Target, a TetR/AcrR family transcriptional regulator from Paenibacillus (possibly one domain of it): MTLQKIKTVSLQQFAKKGYDASSLQLIADEVGIKKQSIYAHFKSKDDLFLDIFKDAVDQEILELDRYFQDQSEQSLEVVLRGLIVEFKERYESAMNLRLILYIGFLIPSALESQVQALVTRYVQHKTSLVHGRLATETSVKLRVPAQSAATAYMNLIEGMLVELVYNGTDGFDLRLESSWDIYWHGLIRA

Binder, the 63-residue starting design: SRPFDPVPLFYYRLAIVAAFKAHRAYQKYISSNDPDSSEAKREFEKALEQAIRQLKIFRRSLQ

The site on the target is mostly helical and largely nonpolar. Ile100, Leu101, Val119, Val123, Met154, Leu161, Val162 and Val165 supply greasy surface, Tyr102, Phe105 and Tyr166 add aromatic rings, and Glu112 and Glu158 bring negative charge. The binder is a minibinder that meets this surface mainly with its first helix. There, Phe10 sits among Ile100, Val119 and Val123, Val17 packs against Tyr102, Val162 and Val165, and Arg13 forms a salt bridge with Glu158. The second helix contributes Arg53, Gln54 and Arg60 at the edge of the site, and Phe4 reaches the target from the loop before helix 1.

All structures here are models, and each reported effect on binding rests on a computed score of the interface, not on an experiment. Each variant is compared with the reference, meaning the best design so far, which at first is the starting design.

### Position 54

Change: Gln54→Ala, in helix 2. Predicted effect on the binder's hold on the target: tighter. In the reference, Gln54 packs against the target's Gly104; Ala54 makes no lasting contact with the target. The gain therefore does not come from a new contact. A likely reason is that a polar side chain gives little beside the nonpolar Phe105 and Leu106. Ala54 is carried forward into the reference.

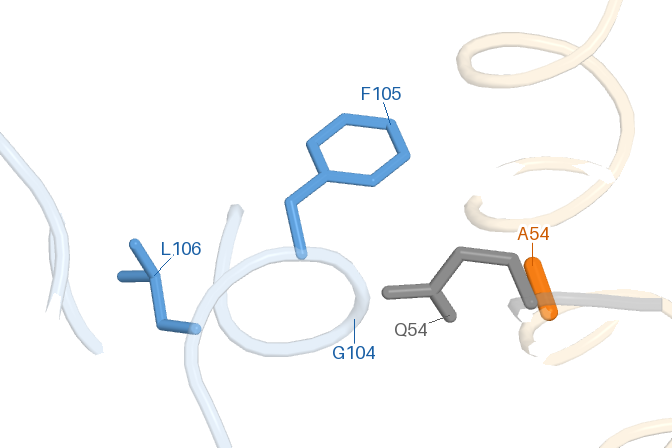
Close-up of Gln54→Ala near the target's Gly104, Phe105 and Leu106, with the old side chain in gray, the new one in orange and the target's residues in blue. The close-ups each come from a single predicted structure, whose polar contacts are dashed; the discussion ignores those that don't recur across predictions.

### Positions 6, 13 and 20

For the triple variant Pro6→Val/Arg13→Ile/Phe20→Tyr, the predicted affinity is flagged well down. All three mutations lie in helix 1. In the reference, Pro6 packs on the target's Val123 and Thr127, and Phe20 on Tyr166. Arg13 does more: it hydrogen-bonds to the backbone of Leu101, packs on Leu101, Leu161 and Val162, and pairs with Glu158. The model cannot place any of the three replacements reliably. Isoleucine has no charge to offer Glu158, which probably hurts, but the mutations come together and their shares cannot be separated. The reference stands.

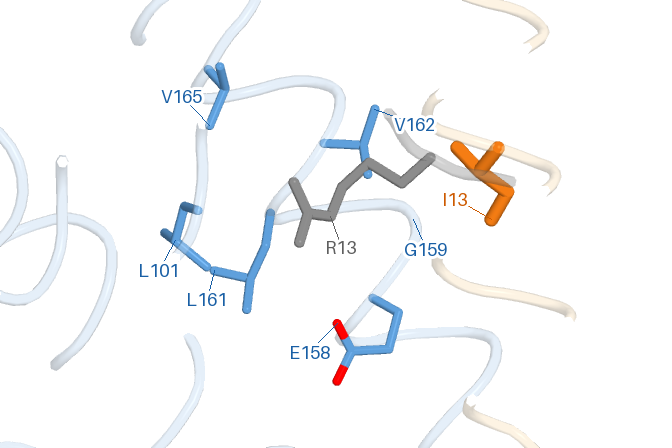
Close-up of Arg13→Ile with the target's Leu101, Glu158, Gly159, Leu161, Val162 and Val165.

### Position 10

The Phe10→Ala variant is predicted to be a much weaker binder than the reference. Phe10, in helix 1, packs on the target's Ile100, Ile103, Val119 and Val123. The position of Ala10 is uncertain in the model, so its contacts cannot be read. The simplest inference is size: alanine is too small to cover the nonpolar surface that the phenylalanine ring covers. Phe10 stays.

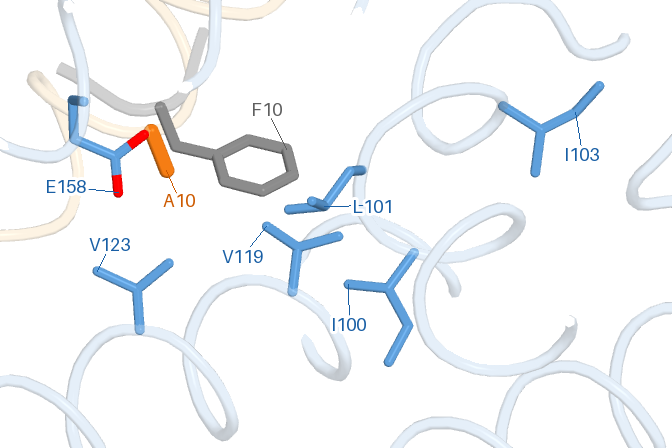
Close-up of Phe10→Ala with the target's Ile100, Leu101, Ile103, Val119, Val123 and Glu158.

### Position 14

Due to Leu14→Tyr, the modelled interaction is undermined, plainly though not drastically. Leu14 is in helix 1 and packs on the target's Gly104. The model gives no dependable placement for Tyr14. Tyrosine is larger than leucine and carries a polar hydroxyl, and either feature may suit this spot poorly. The reference keeps Leu14.

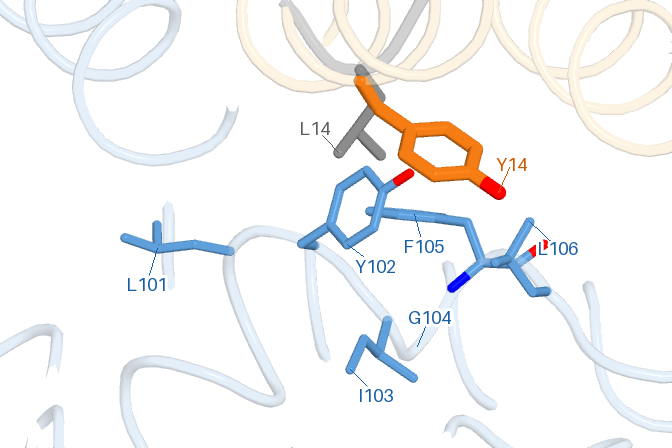
Close-up of Leu14→Tyr with the target's Leu101, Tyr102, Ile103, Gly104, Phe105 and Leu106.

### Position 17, a longer side chain

Note on Val17→Met: predicted binding goes down. Val17 lies in helix 1 and packs on the target's Val162, Val165 and Tyr166. Methionine is also nonpolar, so lost greasiness is an unlikely cause. Its greater length may be harder to fit here, but the model leaves Met17 unresolved and cannot confirm this. Val17 is retained.

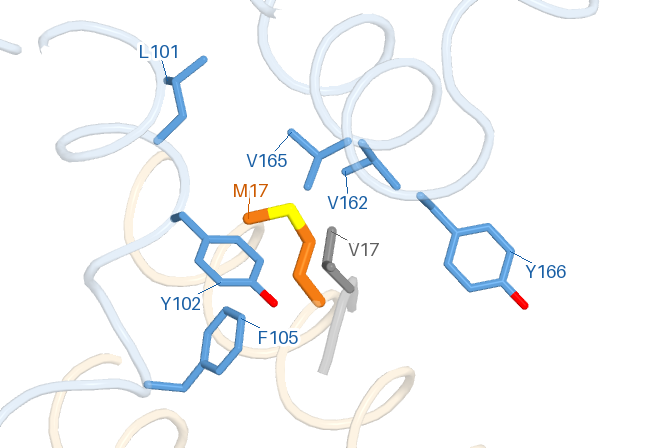
Close-up of Val17→Met with the target's Leu101, Tyr102, Phe105, Val162, Val165 and Tyr166.

### Position 21

There is reason to expect, from the model, that Lys21→Phe makes binding to the target stronger. In the reference, Lys21 in helix 1 packs on the target's Tyr102 and Tyr166 and hydrogen-bonds to Tyr102. Phe21 gives up the hydrogen bond but still packs on both tyrosines. Nearby, Arg13 gains packing on Glu158, while Val17 loses its contact with Tyr166. An aromatic ring probably suits a place between two tyrosines better than a charged chain does. Phe21 joins the reference.

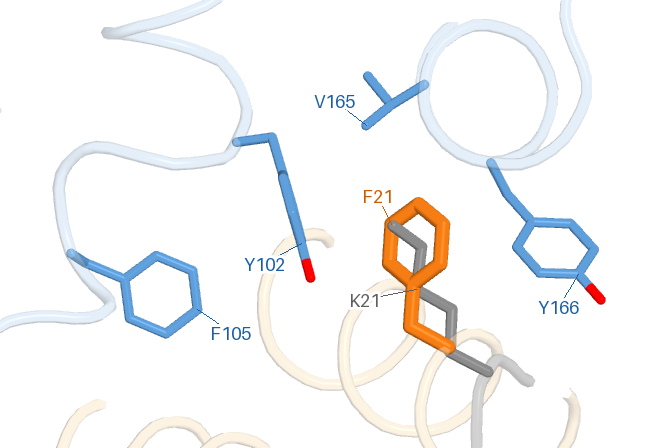
Close-up of Lys21→Phe with the target's Tyr102, Phe105, Val165 and Tyr166.

### Positions 20, 37 and 50

Change: Phe20→Leu/Ser37→Arg/Gln50→Asp. Predicted effect on the binder's hold on the target: tighter. Leu20, in helix 1, keeps the packing on the target's Tyr166 that Phe20 had but loses Val162. Position 37, in helix 2, has no lasting contact with the target before or after. Asp50, also in helix 2, packs on Leu106 as Gln50 did. Elsewhere, the binder's Lys46 gains a salt bridge with the target's Asp20, a pairing of opposite charges that may contribute. No single mutation can be credited. All three are carried forward.

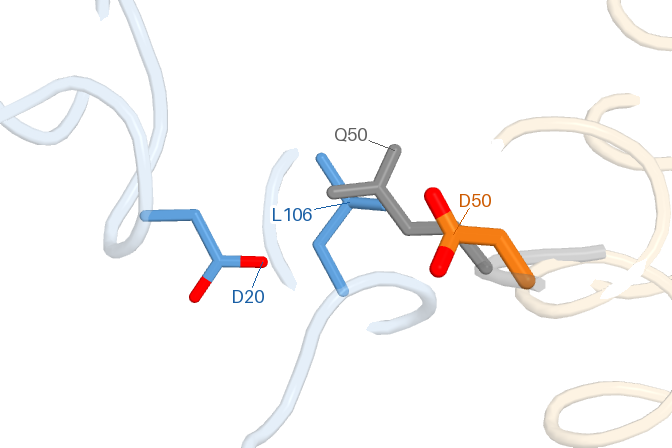
Close-up of Gln50→Asp with the target's Asp20 and Leu106.

### Position 13 alone

With Arg13→Gln as the only mutation, the predicted affinity flag reads far down. Arg13 hydrogen-bonds to the backbone of the target's Leu101, packs on Leu101, Glu158, Leu161 and Val162, and forms the salt bridge with Glu158. Gln13 has no reliable placement in the model. Glutamine is polar but uncharged, so it cannot replace the salt bridge, and that is the likeliest cost. Arg13 remains in the reference.

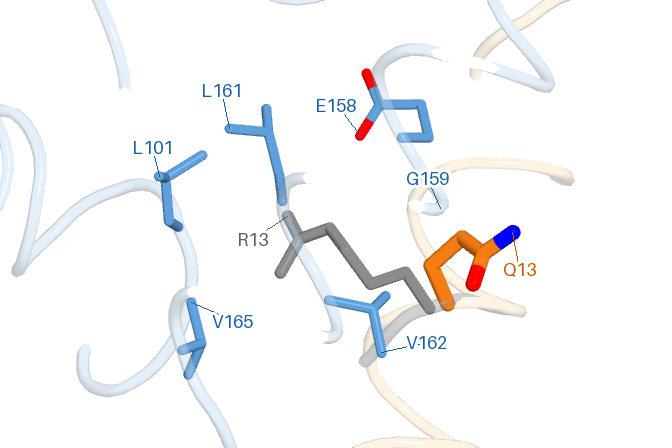
Close-up of Arg13→Gln with the target's Leu101, Glu158, Gly159, Leu161, Val162 and Val165.

### Position 4

The Phe4→Ser variant is predicted to be about equal to the reference in binding. Phe4, in the loop before helix 1, packs on the target's Thr151 and Met154; Ser4 packs on Gln147 instead. Around the target's Phe105, Tyr11 gains a contact and Ala18 loses one. The small, polar serine may find enough company in the polar Gln147 to offset the lost ring. With no predicted gain, Phe4 stays.

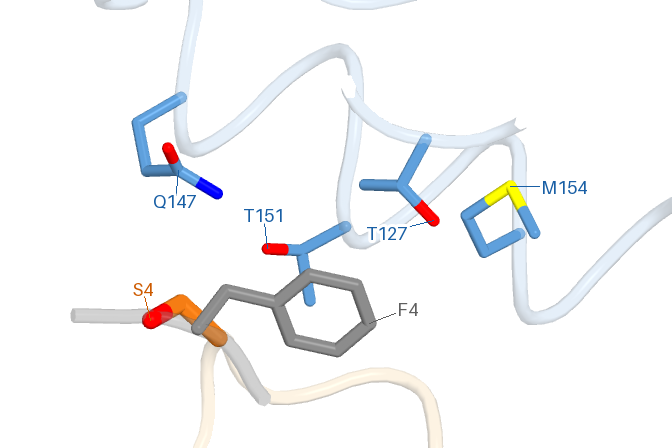
Close-up of Phe4→Ser with the target's Thr127, Gln147, Thr151 and Met154.

### Position 9, an acidic side chain

Due to Leu9→Glu, the modelled interaction is severely undermined. In helix 1 of the reference, Leu9 packs on the target's Met154, Asn155 and Glu158. Glu9 keeps only a faint contact with Asn155. A negative charge close to the target's own Glu158 is probably unfavorable. Leu9 is kept.

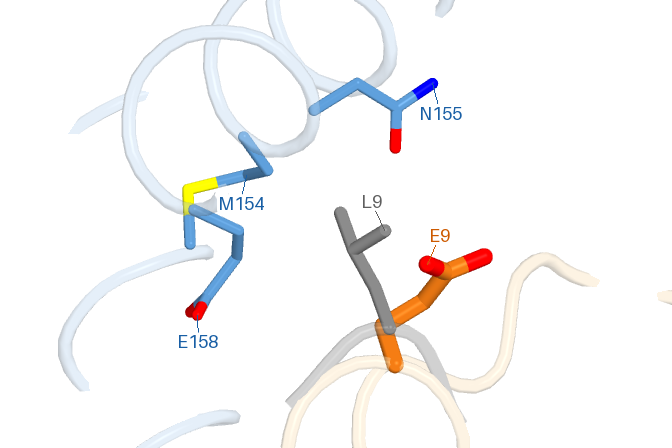
Close-up of Leu9→Glu with the target's Met154, Asn155 and Glu158.

### Positions 4, 13 and 60

Note on Phe4→Leu/Arg13→His/Arg60→Val: predicted binding goes down sharply. Phe4 packs on the target's Thr151 and Met154, Arg13 holds Leu101 and Glu158 as before, and Arg60 in helix 2 forms a salt bridge with Glu112. None of the new side chains has a trustworthy position in the model. Since Arg13→Gln alone is also predicted to be very costly, losing Arg13 may account for much of the drop. The shares of Leu4 and Val60 remain unknown, and the reference is unchanged.

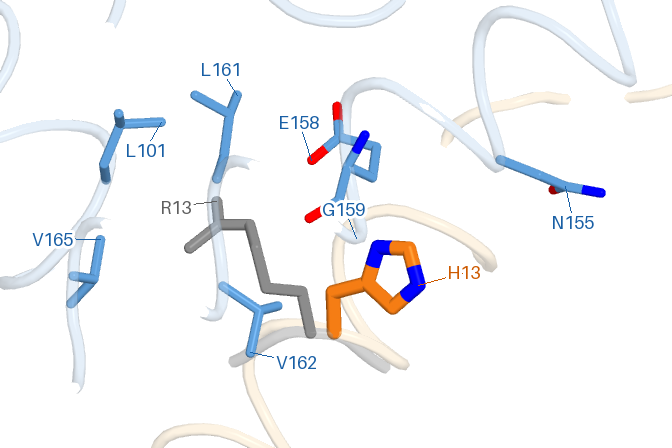
Close-up of Arg13→His with the target's Leu101, Asn155, Glu158, Gly159, Leu161, Val162 and Val165.

### Position 9, no side chain

There is reason to expect, again from the model, that Leu9→Gly makes binding to the target neither stronger nor weaker. Leu9's packing on Met154, Asn155 and Glu158 shrinks to a light touch on Glu158, and Val7 loses its contact with the target's Val123. The contacts do not explain why so much lost packing costs so little. Set beside Leu9→Glu, the result suggests that the acidic charge, more than the missing leucine, is what the site resists. The reference keeps Leu9.

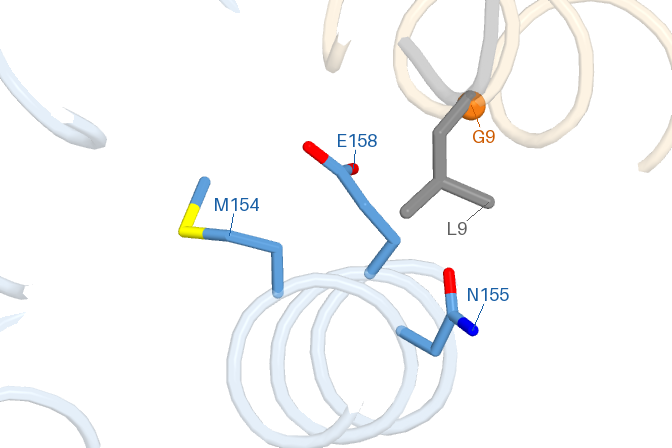
Close-up of Leu9→Gly with the target's Met154, Asn155 and Glu158.

### Position 20 alone

Change: Leu20→Tyr. Predicted effect on the binder's hold on the target: much looser. Leu20 packs on the target's Tyr166, and Tyr20 packs on both Val162 and Tyr166. Ala18 and Phe21 gain contacts with Ile103, and Arg53 gains a salt bridge with Asp20, while Ala18 loses Phe105 and Ile57 loses Glu112. On balance these contacts do not account for so large a drop. Tyrosine's polar hydroxyl may be unwelcome in this nonpolar setting. Leu20 stays.

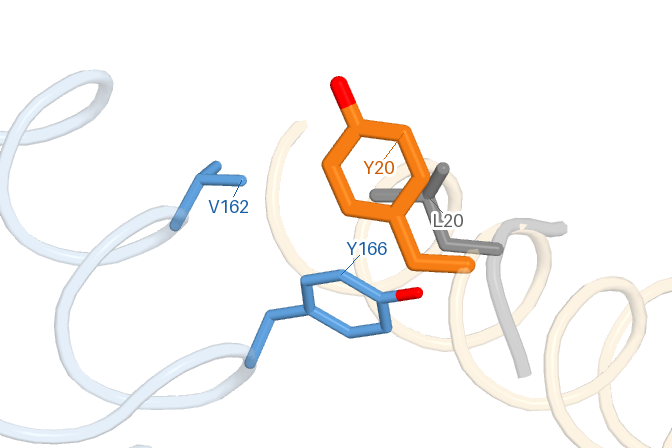
Close-up of Leu20→Tyr with the target's Val162 and Tyr166.

### Position 54, a larger nonpolar side chain

For Ala54→Leu, the predicted affinity is flagged up. Ala54 packs on the target's Phe105; Leu54 lightly touches Tyr102, Phe105 and Leu106. In helix 1, Phe10 and Tyr11 gain contacts with Phe105, and Ala18 exchanges Phe105 for Tyr102. Val7 loses Val123, and Tyr11 loses Val119. A larger nonpolar side chain probably suits this greasy, aromatic patch. Leu54 is carried forward.

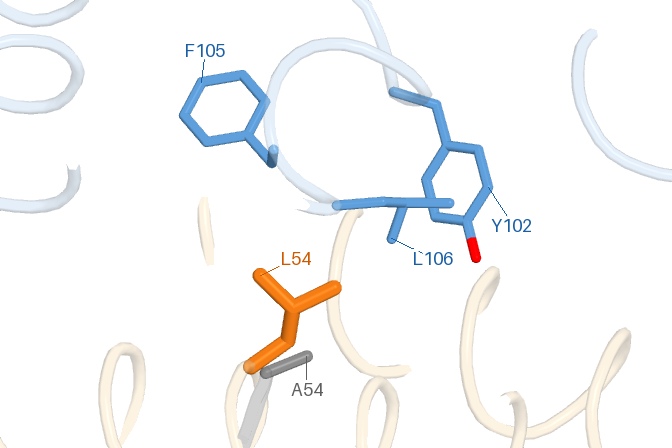
Close-up of Ala54→Leu with the target's Tyr102, Phe105 and Leu106.

### Position 50 alone

The Asp50→Val variant is predicted to be a weaker binder than the reference. Asp50 packs on the target's Leu106, whereas Val50 packs on Phe105. Phe10 and Tyr11 lose their contacts with Phe105, and Tyr11 also loses Gln116. In return, Tyr11 gains Val119, Leu14 gains Gly104 and Phe21 gains Phe105. The contacts are reshuffled more than lost, so they leave the drop largely unexplained. Asp50 remains.

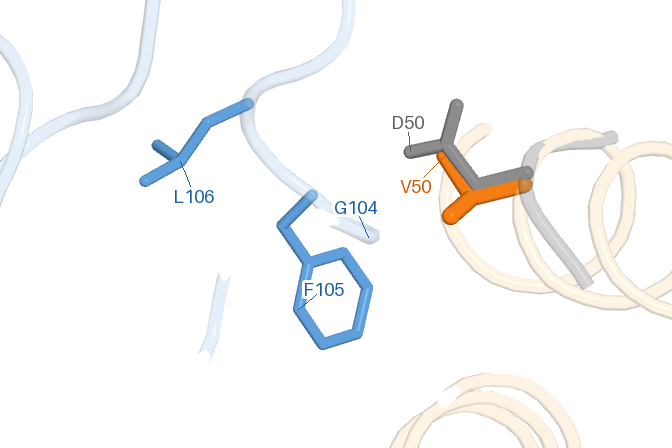
Close-up of Asp50→Val with the target's Gly104, Phe105 and Leu106.

### Position 17, a shorter side chain

Due to Val17→Ala, the modelled interaction is badly undermined. Val17 packs on the target's Tyr102, Val162 and Val165, while Ala17 only grazes Val165. Tyr11 gains a contact with Val119, which evidently does not compensate. Alanine is probably too small to fill the space. Val17 is kept.

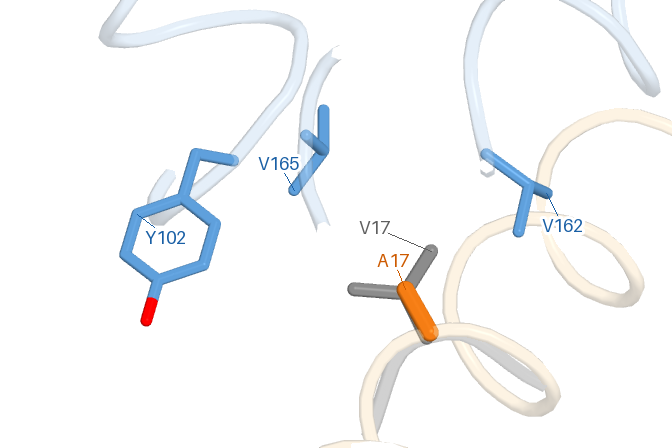
Close-up of Val17→Ala with the target's Tyr102, Val162 and Val165.

### Position 2

Note on Arg2→Lys: predicted binding stays about where it is. Position 2 lies in the loop before helix 1, and neither side chain has a lasting contact with the target. The mutation also preserves the positive charge, so little change is to be expected. Arg2 stays in the reference.

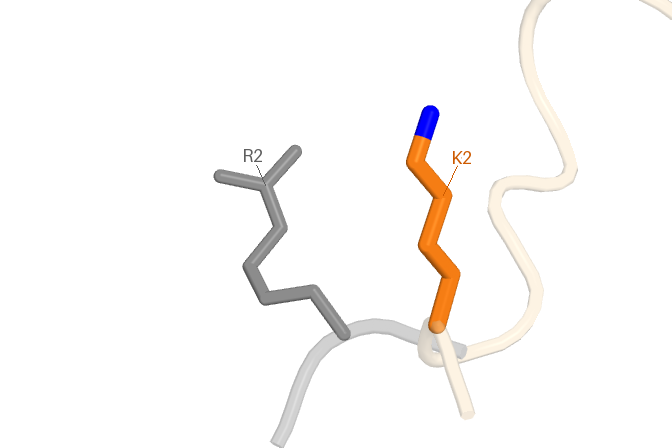
Close-up of Arg2→Lys, with the old binder laid onto the new pose and no target residue near enough to be drawn.

### The resulting design

The overall best is the variant that brought in Leu54. Relative to the starting design it carries Phe20→Leu, Lys21→Phe, Ser37→Arg, Gln50→Asp and Gln54→Leu, and it is predicted to bind far better.

Final design: SRPFDPVPLFYYRLAIVAALFAHRAYQKYISSNDPDRSEAKREFEKALEDAIRLLKIFRRSLQ

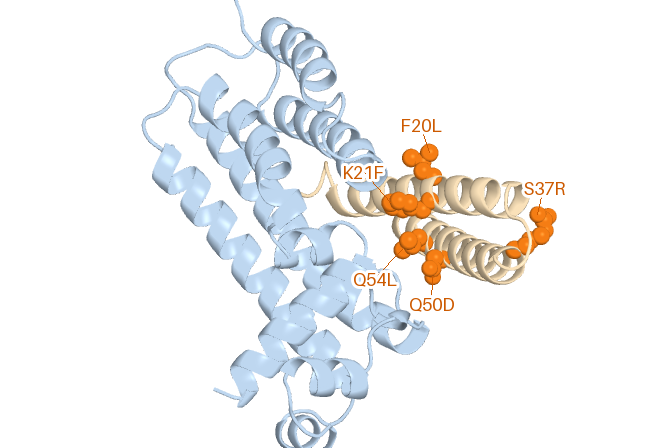
The whole final complex, with the target in pale blue, the binder in pale orange and the side chains that differ from the starting design as orange spheres.

### What this target wants from a binder

The predictions favor a nonpolar first helix built around one essential positive charge. That charge is Arg13, which meets Glu158 and the backbone of Leu101. Glutamine alone is predicted to be very costly there, and the variants containing isoleucine or histidine also fall far, though alongside other mutations.

Around it, Phe10 should stay large and nonpolar, since alanine is predicted to lose much. Val17 looks closely matched to its place, with both a shorter and a longer side chain predicted to be worse. Leucine is preferred to tyrosine at position 14. Position 20 favors leucine over tyrosine; the step from phenylalanine to leucine is untested on its own. Position 21 favors an aromatic ring between Tyr102 and Tyr166. Position 9 tolerates even glycine, but an acidic side chain near Glu158 should be avoided.

On helix 2, position 54 favors nonpolar side chains beside Phe105 and Leu106. Aspartate is preferred to valine at position 50, although its advantage over glutamine is not isolated. In the final model, Lys46 pairs with Asp20 and Arg53 with Glu112, so basic side chains are sensible there, though neither position has been varied.

Positions 2 and 4 appear forgiving of the single changes tried, and offer little obvious leverage. Pro6 and Arg60 have changed only in company, so their importance remains open.